# Redesigning an antibody Fv against a Thiothrix eikelboomii HTH domain-containing protein

Target, the HTH domain-containing protein or one domain of it (residues unprefixed): MKPFAKVFTLKRWELISELKKFGAVSIYELAKRLDRHYRNVHQDVALLSEWLVIEKDEHGKVFVPWDEIDVRLPLPVAA

Starting Fv (heavy chain H: and light chain L:, each numbered sequentially): VH: EVKLLESGGGLVKPGGSLKLSCTASGITVSLDFMSWVRQIPEKRLEWVASIYEDGSTDYPDSVAGRFTISRDNVRNILYLQMSSLRSEDTALYYCARGLDLDYWGQGTLVTVSS VL: DIVMTQAAFSNPVTLGTSASISCRSTKSLVDPDGLNALYWYLQKPGQSPQLLIYQVSKRFSGVPNRFSSSGSGTDFTLRISRVEAEDVGVYYCAQDFNKSMTFGGGTKLEIK

Predicted starting complex, target first:
């Protein structure tokens, strides 16, 4: 599993935020609105779907179903 | 297992029309990026059409306005409608799956000759 | 439009030795927004092309690790260590930087 920081890059946080605003759209339309190459957006959506941040509806449109994302990072216990 | 099988090729006169089919199994054509790629008899590969998951399409200038990619999502078939055919369209036509073109069919031969 | 250039032939190789195939693009394939979309395909005699390498250096499923690829910008190299008889065929590089996929002319690998 990839580390959190490698998955949630600045570009991918921008994608998540903008997709939430857009609602359900095709990956093609998402890439156009973000002014990004389709291949790159397609890969970002696939990765973010593995992390359950993005879901796909029955028509193939993608969307963010959550209002917030919780991140919990346990710190080591000192000896 | 992904299988792609092209059909519909043949001999056609310049200016004619031909519709190619690609029957798919192991994938759903409406859920994938799909493409047609042709191979000129001397070995050159050339992309000629793509269809996105949402049905949007792209073509190179060499075939734009003459070729149309489409699909039948119920029968799981990809099509290439070719019109105003020219001798330089003579090639082996492959359908291929995905952005990476990771699966190819065996090709169907189109010959445009007087 | 991005032109991909390959030599038409590699030098014939002895089985078990290494081979290298070069590919050059007319524009840089560096994508600051994502992964460089450079591909290698093999077309064995009488067969359709098959994917070997994507994203410059990633091997497709089932491709032996004796195939490797490197490069950046405009210059890319496919390397085949310990060449086997079944590696004979034509190797194509391709790019998909801006939705206008183009292929190199192919490099034929021969066993001497």
């Amino acid at each position: 599993m990839k580390p959190f920081a490698k998955v949630f890059t600045l570009k991918r946080w921008e994608l998540i935020s903008e997709l939430k605003k857009f609602g359900a759209v095709s990956i093609y339309e998402l890439a156009k609105r973000l002014d990004r190459h389709y291949r790159n957006v397609h890969q970002d959506v696939a990765l973010l779907s593995e992390w359950l941040v993005i879901e796909k509806d029955e028509h193939g449109k993608v969307f963010v179903p959550w209002d917030e994302i919780d991140v919990r990072l346990p710190l080591p216990v000192a000896a | 297992e992904v299988k792609l099988l092209e059909s519909g090729g043949g001999l056609v006169k310049p200016g004619g029309s031909l519709k190619l089919s690609c029957t798919a199994s192991g994938i759903t054509v409406s859920l994938d990026f799909m493409s047609w790629v042709r191979q000129i008899p001397e070995k050159r590969l050339e992309w000629v059409a793509s269809i996105y998951e949402d049905g949007s399409t792209d073509y190179p200038d060499s075939v734009a306005g003459r070729f149309t990619i489409s699909r039948d999502n119920v029968r799981n078939i990809l099509y290439l409608q070719m019109s105003s055919l020219r001798s330089e369209d003579t090639a082996l036509y492959y359908c291929a799956r995905g952005l990476d073109l990771d699966y190819w069919g065996q090709g169907t031969l189109v010959t445009v000759s007087s | 439009d991005i032109v991909m250039t390959q030599a038409a032939f590699s030098n014939p190789v002895t089985l078990g030795t290494s081979a290298s195939i070069s590919c050059r693009s007319t524009k840089s394939l560096v994508d600051p927004d994502g992964l460089n979309a450079l591909y290698w395909y093999l077309q064995k005699p009488g067969q359709s092309p098959q994917l070997l390498i994507y994203q410059v250096s990633k091997r497709f499923s089932g491709v032996p690790n004796r195939f490797s690829s490197s490069g950046s910008g405009t210059d890319f190299t496919l390397r085949i260590s310990r060449v086997e008889a079944e590696d004979v065929g034509v190797y194509y590089c391709a790019q998909d930087f801006n939705k206008s996929m183009t292929f190199g002319g192919g490099t034929k690998l021969e066993i001497k």

All structures here are computer models, and every effect on binding is predicted from them rather than measured.

## 1. L:L35K

The starting Fv is the first incumbent. Its L:L35, in CDR-L1, only grazes target N40 and Q43, and L:L35K puts a positive charge there. The prediction is that this swap weakens binding.

The variant has no reliable docked model, so its contacts are unknown. The lysine may be unwelcome near a surface that already carries target K11, R36 and R39.

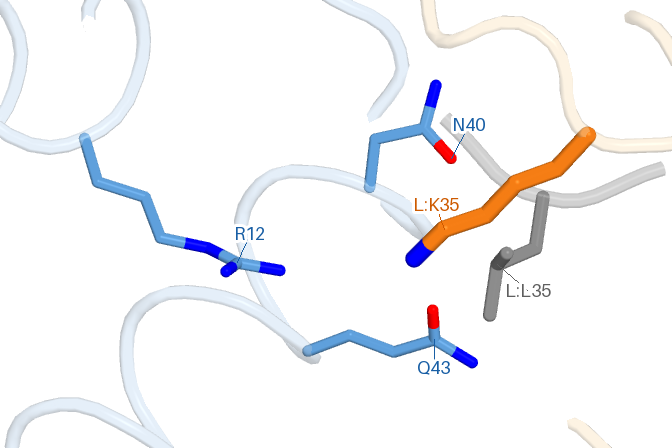
L:L35K is overlaid on the earlier pose near target R12, N40 and Q43, with the old side chain gray, the new one orange and target residues blue. Throughout, dashed lines are the polar contacts of just the one model drawn; the discussion ignores those that don't recur across predictions.

## 2. H:Y52D

H:Y52, in CDR-H2, rests against two target tyrosines, Y28 and Y38. With H:Y52D, the binder's predicted hold on the target loosens.

No dependable pose emerges. Aspartate is short and charged, and probably cannot replace the broad surface that a ring offers these aromatic neighbors.

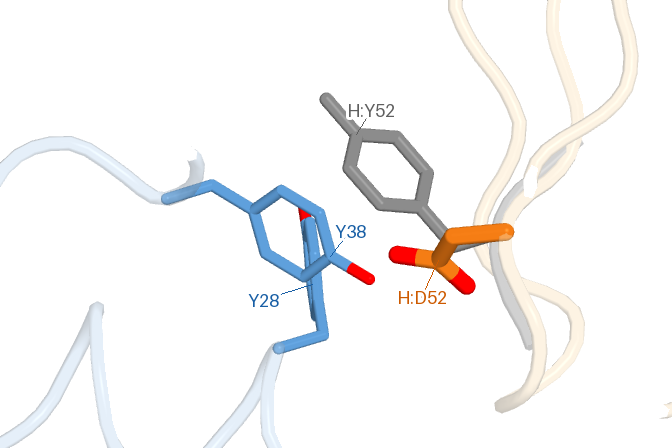
H:Y52D is overlaid on the earlier pose beside target Y28 and Y38.

## 3. H:Y52F

H:Y52F keeps the ring that meets target Y28 and Y38 and removes only its hydroxyl. The variant's modelled grip is looser than the incumbent's.

Even this conservative swap leaves the docking uncertain. The hydroxyl may matter, but it makes no identified hydrogen bond to the target, so the contacts do not explain the loss.

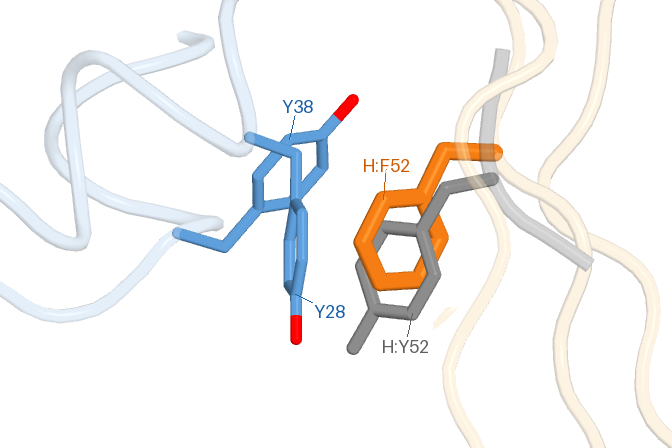
H:Y52F is shown with target Y28 and Y38.

## 4. H:F33N

H:F33, in CDR-H1, lies against target Y38, and H:F33N trades its ring for a small polar amide. Predicted target engagement is reduced relative to the incumbent.

The complex cannot be modelled with confidence. A plausible reading is that target Y38 prefers a nonpolar neighbor here.

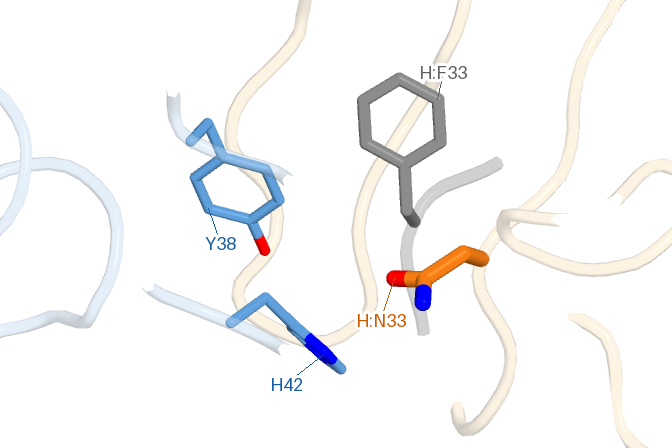
H:F33N is shown with target Y38 and H42.

## 5. L:D33G

L:D33, in CDR-L1, forms salt bridges with target K11 and R36. Swapping in glycine, L:D33G, is expected to leave the Fv a weaker binder.

The variant finds no settled placement. Glycine has no side chain to pair with these positive charges and also makes a loop more flexible, either of which could account for the result.

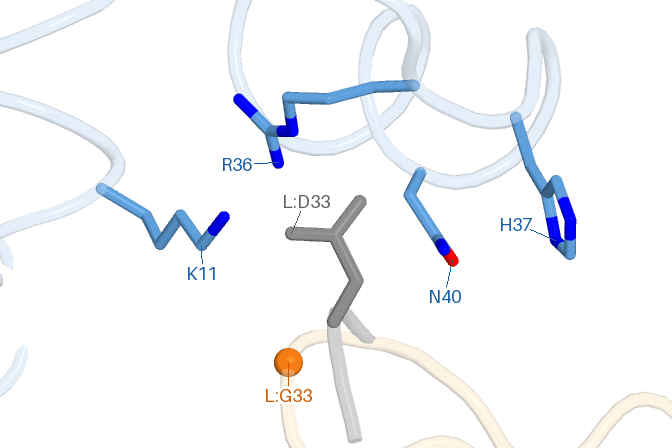
L:D33G is overlaid on the earlier pose near target K11, R36, H37 and N40.

## 6. L:L35T + L:A37Y + L:Q55Y

In CDR-L1, L:L35 brushes target N40 and Q43, while L:A37 sits against target R39. L:Q55, in CDR-L2, just reaches target Q43. The prediction for L:L35T + L:A37Y + L:Q55Y is weaker binding.

No trustworthy pose results. The added tyrosines may crowd the surface, especially where a small alanine meets target R39, but the swaps cannot be judged separately.

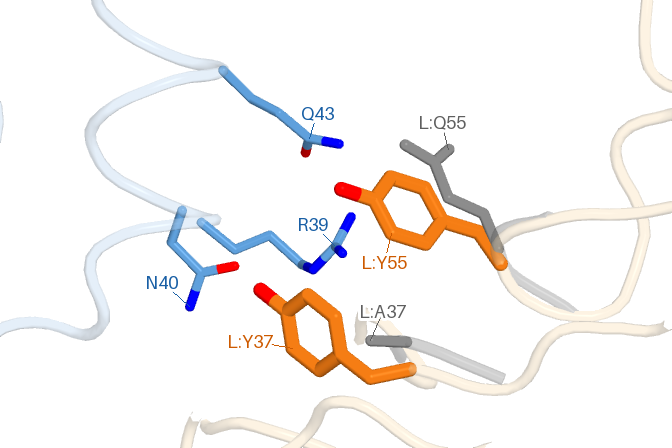
L:A37Y and L:Q55Y are overlaid on the earlier pose near target R39, N40 and Q43.

## 7. L:D31N

L:D31, in CDR-L1, hydrogen-bonds to target N40. L:D31N preserves its shape while removing its charge. With this swap, the computed hold on the target loosens.

The binding geometry becomes uncertain. Asparagine can still form hydrogen bonds, so the loss suggests that the negative charge itself is useful near target R36 and R39.

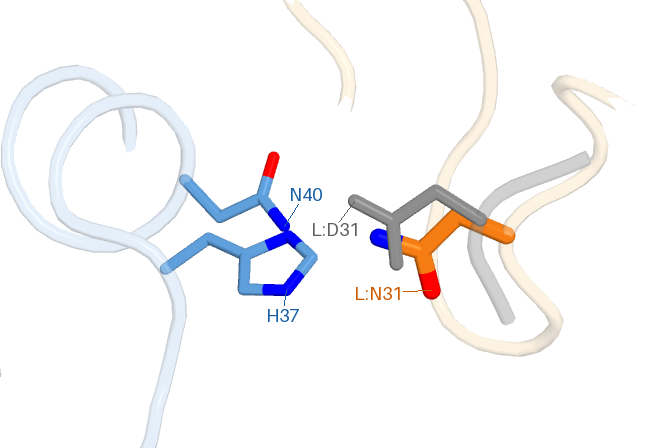
L:D31N is overlaid on the earlier pose beside target H37 and N40.

## 8. H:Y52P + H:L99V + L:G34A

H:Y52 contacts target Y28 and Y38. H:L99, in CDR-H3, nestles against target Y38, R39 and H42, and its backbone hydrogen-bonds to R39. L:G34, in CDR-L1, skims target N40. The H:Y52P + H:L99V + L:G34A variant's predicted grip is looser than before.

The model offers no firm pose. Losing H:Y52 is a reasonable suspect given designs 2 and 3, although the other swaps may contribute.

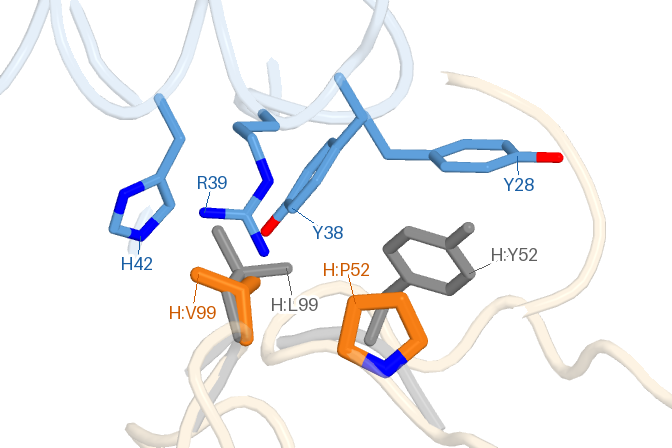
H:L99V and H:Y52P are overlaid on the earlier pose among target Y28, Y38, R39 and H42.

## 9. H:Y52N

H:Y52N places a neutral amide where the tyrosine meets target Y28 and Y38. Engagement of the target is predicted to fall relative to the incumbent.

Again the docking is unresolved. Because asparagine fares poorly without carrying a charge, the trouble with aspartate in design 2 probably goes beyond electrostatics.

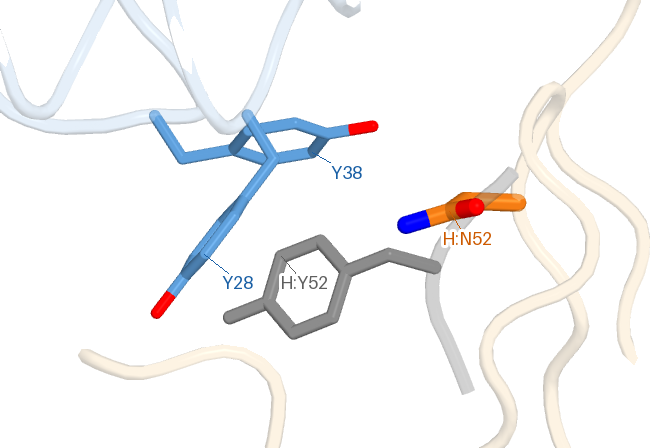
H:Y52N is shown with target Y28 and Y38.

## 10. L:S100P

L:S100, in CDR-L3, has no persistent contact with the target. Swapping in proline, L:S100P, is expected to give a weaker binder.

The variant lacks a reliable pose, and direct contacts offer no explanation. Proline might distort the loop that presents L:D96 to target R39 and L:F97 to target H37.

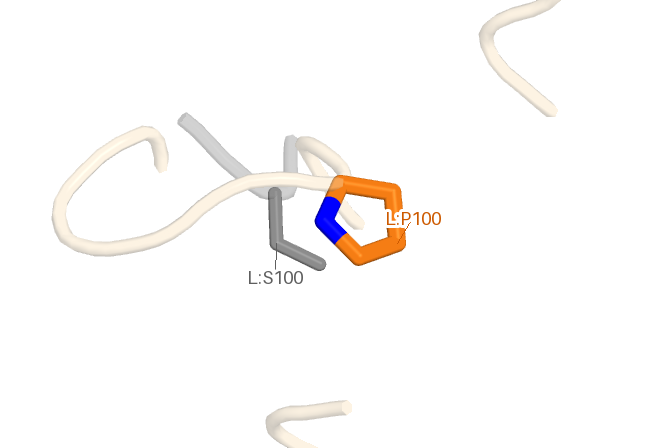
L:S100P is shown with no target residue close enough to be drawn.

## 11. H:Y52L

H:Y52L replaces the ring lying against target Y28 and Y38 with a branched hydrocarbon. This swap is predicted to weaken binding.

No convincing complex emerges, and hydrophobic character alone appears insufficient here. The starting Fv remains the incumbent.

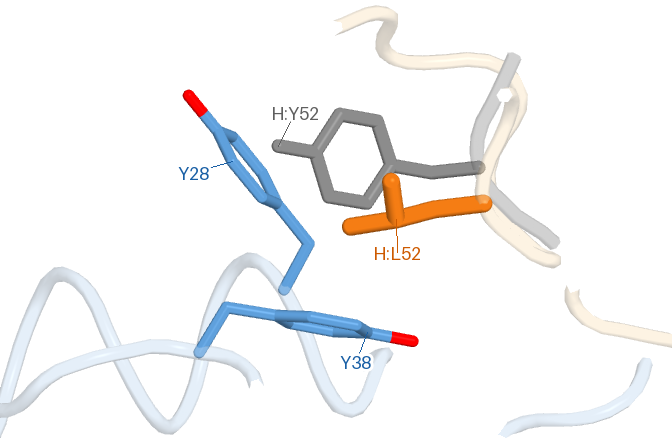
H:Y52L is shown with target Y28 and Y38.

## 12. H:L31F + H:F33L + H:D54S

In CDR-H1, H:L31 makes no lasting target contact and H:F33 leans on target Y38. H:D54, in CDR-H2, touches target S26 and Y28 and hydrogen-bonds to S26. With H:L31F + H:F33L + H:D54S, the predicted hold tightens, and this design becomes the incumbent.

H:F31 reaches a new patch, lying against target E58, H59 and G60 while its backbone hydrogen-bonds to target K56. H:L33 only brushes target Y38, and H:S54 keeps the contact with target Y28 but gives up S26.

The neighbors adjust too. H:D32 takes over from H:E53 in bonding to target H42, and H:E53 gains hydrogen bonds to the backbone of target I27 and Y28. L:F97 loses its backbone bond to target H37. The wider footprint and new backbone bonds plausibly outweigh the losses, though no single swap can take the credit.

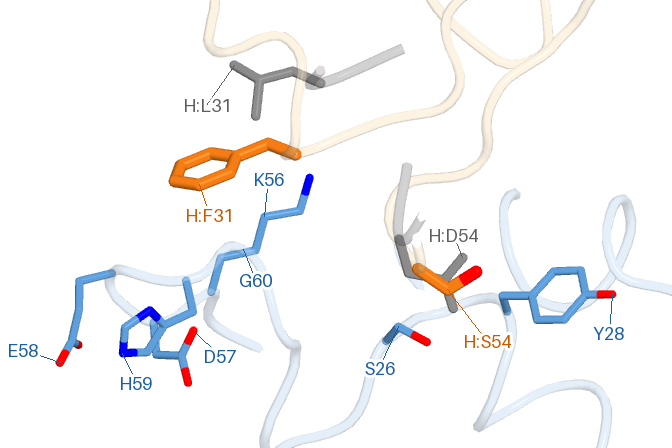
H:L31F and H:D54S are shown with target S26, Y28 and the stretch from K56 to G60.

## 13. H:Y52L

In the new incumbent, H:Y52 still rests on target Y28 and Y38. On this background, the H:Y52L variant's modelled grip is looser than before.

Leucine does touch both tyrosines, but H:S56 loses contact with target Y28 and H:L99 with target Y38. This suggests that H:Y52 helps seat the surrounding residues as well as making its own contacts.

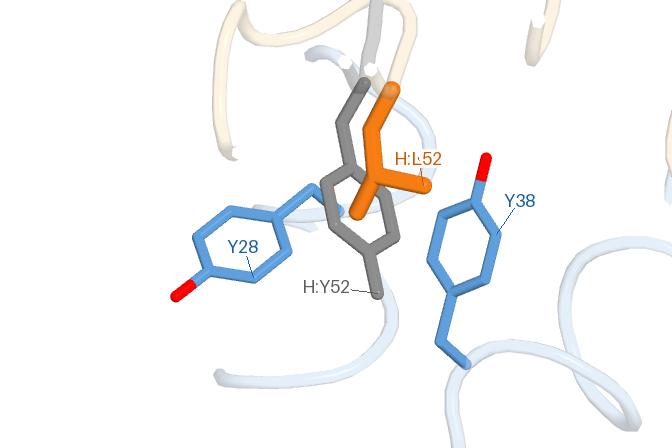
H:Y52L is shown beside target Y28 and Y38.

## 14. H:E53M

H:E53, in CDR-H2, hydrogen-bonds to the backbone of target I27 and Y28 and to target Y38, and also presses against I27 and Y38. H:E53M substitutes a nonpolar side chain of similar length. Predicted engagement is greatly reduced relative to the incumbent.

The variant cannot be docked reliably. Methionine might fill the space, but it cannot reproduce the carboxylate's hydrogen bonds, which likely anchor this loop.

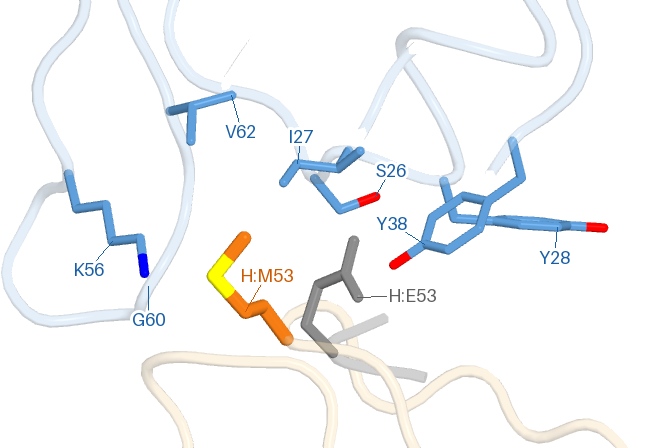
H:E53M is shown with nearby target residues including S26, I27, Y28 and Y38.

## 15. H:S56H

H:S56, in CDR-H2, offers a small side chain to target Y28. Swapping in histidine, H:S56H, is expected to make a stronger binder, and the swap joins the incumbent.

H:H56 meets the same tyrosine, while H:F31 gains side-chain contact with target K56 and H:E53 with target S26. The imidazole ring probably covers target Y28 better than serine does, which may help the heavy chain settle closer.

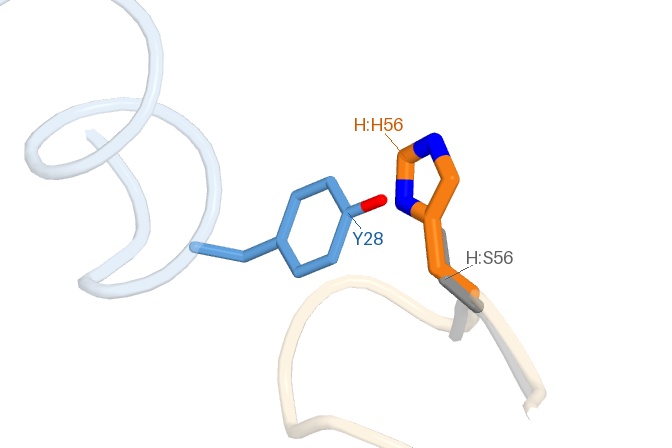
H:S56H is shown beside target Y28.

## 16. H:Y52V + H:L99S + L:D31S

H:Y52 contacts target Y28 and Y38, H:L99 now touches target Y38, R39, H42 and Q43, and L:D31 hydrogen-bonds to target N40. The prediction is that H:Y52V + H:L99S + L:D31S weakens binding sharply.

No credible pose remains. The design gives up a ring, a nonpolar contact and a negative charge at once. Earlier single swaps implicate H:Y52 and L:D31, but each one's share here is unknown.

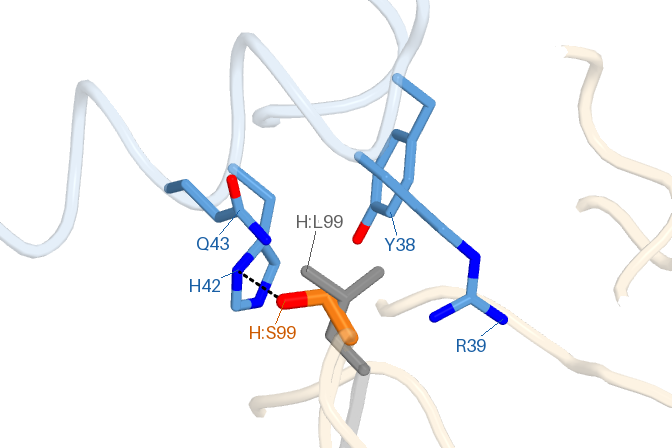
H:L99S is shown with target Y38, R39, H42 and Q43.

## 17. H:L99P

H:L99P puts a compact ring in place of the leucine that touches target Y38, R39, H42 and Q43. With this swap, the computed hold tightens, and the design becomes the incumbent.

H:P99 keeps target Y38, R39 and H42 but lets go of Q43. H:L33 now sits firmly against target Y38, L:P32 meets target H37, and L:D33 recovers a salt bridge with target R36 that had lapsed. Backbone hydrogen bonds from H:F31 to target K56 and from L:L35 to target R39 disappear. Proline may stiffen CDR-H3 in a suitable shape while letting neighboring loops approach.

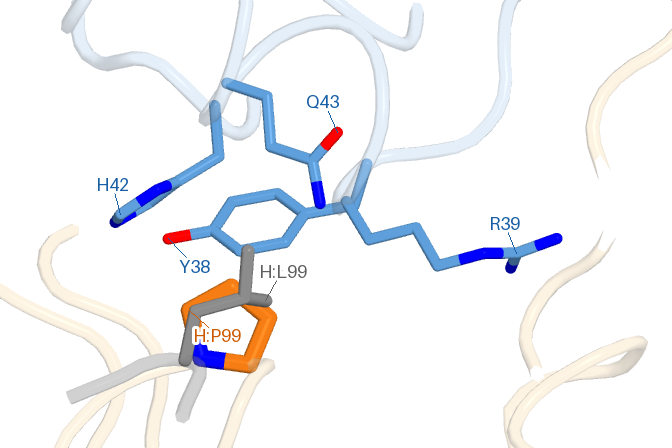
H:L99P is shown with target Y38, R39, H42 and Q43.

## The resulting Fv

Design 17 is the best overall, carrying H:L31F + H:F33L + H:D54S + H:S56H + H:L99P. Its interface is modelled with confidence, and its predicted binding is far better than that of the starting Fv.

Final sequence: VH: EVKLLESGGGLVKPGGSLKLSCTASGITVSFDLMSWVRQIPEKRLEWVASIYESGHTDYPDSVAGRFTISRDNVRNILYLQMSSLRSEDTALYYCARGPDLDYWGQGTLVTVSS VL: DIVMTQAAFSNPVTLGTSASISCRSTKSLVDPDGLNALYWYLQKPGQSPQLLIYQVSKRFSGVPNRFSSSGSGTDFTLRISRVEAEDVGVYYCAQDFNKSMTFGGGTKLEIK

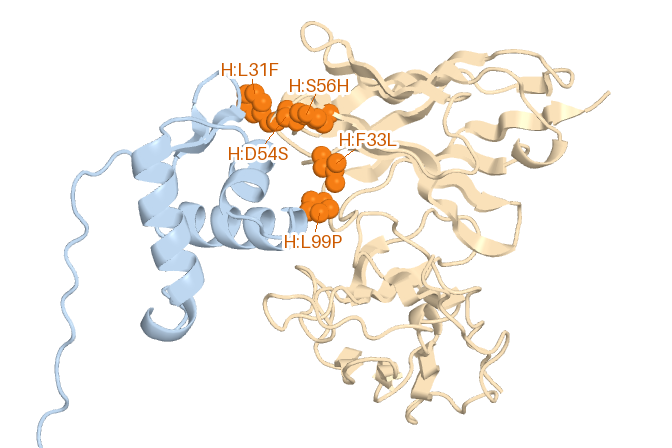
The whole final complex is shown with the target pale blue, the binder pale orange and the side chains that differ from the start as orange spheres.

## What this target wants from a binder

Around target Y28 and Y38, the predictions favor rings and compact nonpolar side chains: tyrosine specifically at H:52, histidine at H:56 and proline at H:99. They also favor glutamate at H:53, where it can hydrogen-bond to target Y38 and the backbone of target I27 and Y28. Phenylalanine at H:31 extends the interface to target K56, H59 and G60, although it is supported only together with H:L33 and H:S54. Between these, H:D32 supplies a hydrogen bond to target H42.

On the target's basic face, the predictions favor aspartates in CDR-L1. In the final model, L:D31 pairs with target R39, L:D33 pairs with target K11 and R36, and both hydrogen-bond to target N40. The small L:A37 and the backbone of L:D96 also meet target R39.

The predictions disfavor replacing H:Y52, even with phenylalanine, and removing the carboxylate from H:E53, L:D31 or L:D33. They also argue against asparagine at H:33, lysine at L:35 and proline at L:100. L:K58 still lies near the like-charged target K2, a possible liability that remains untested.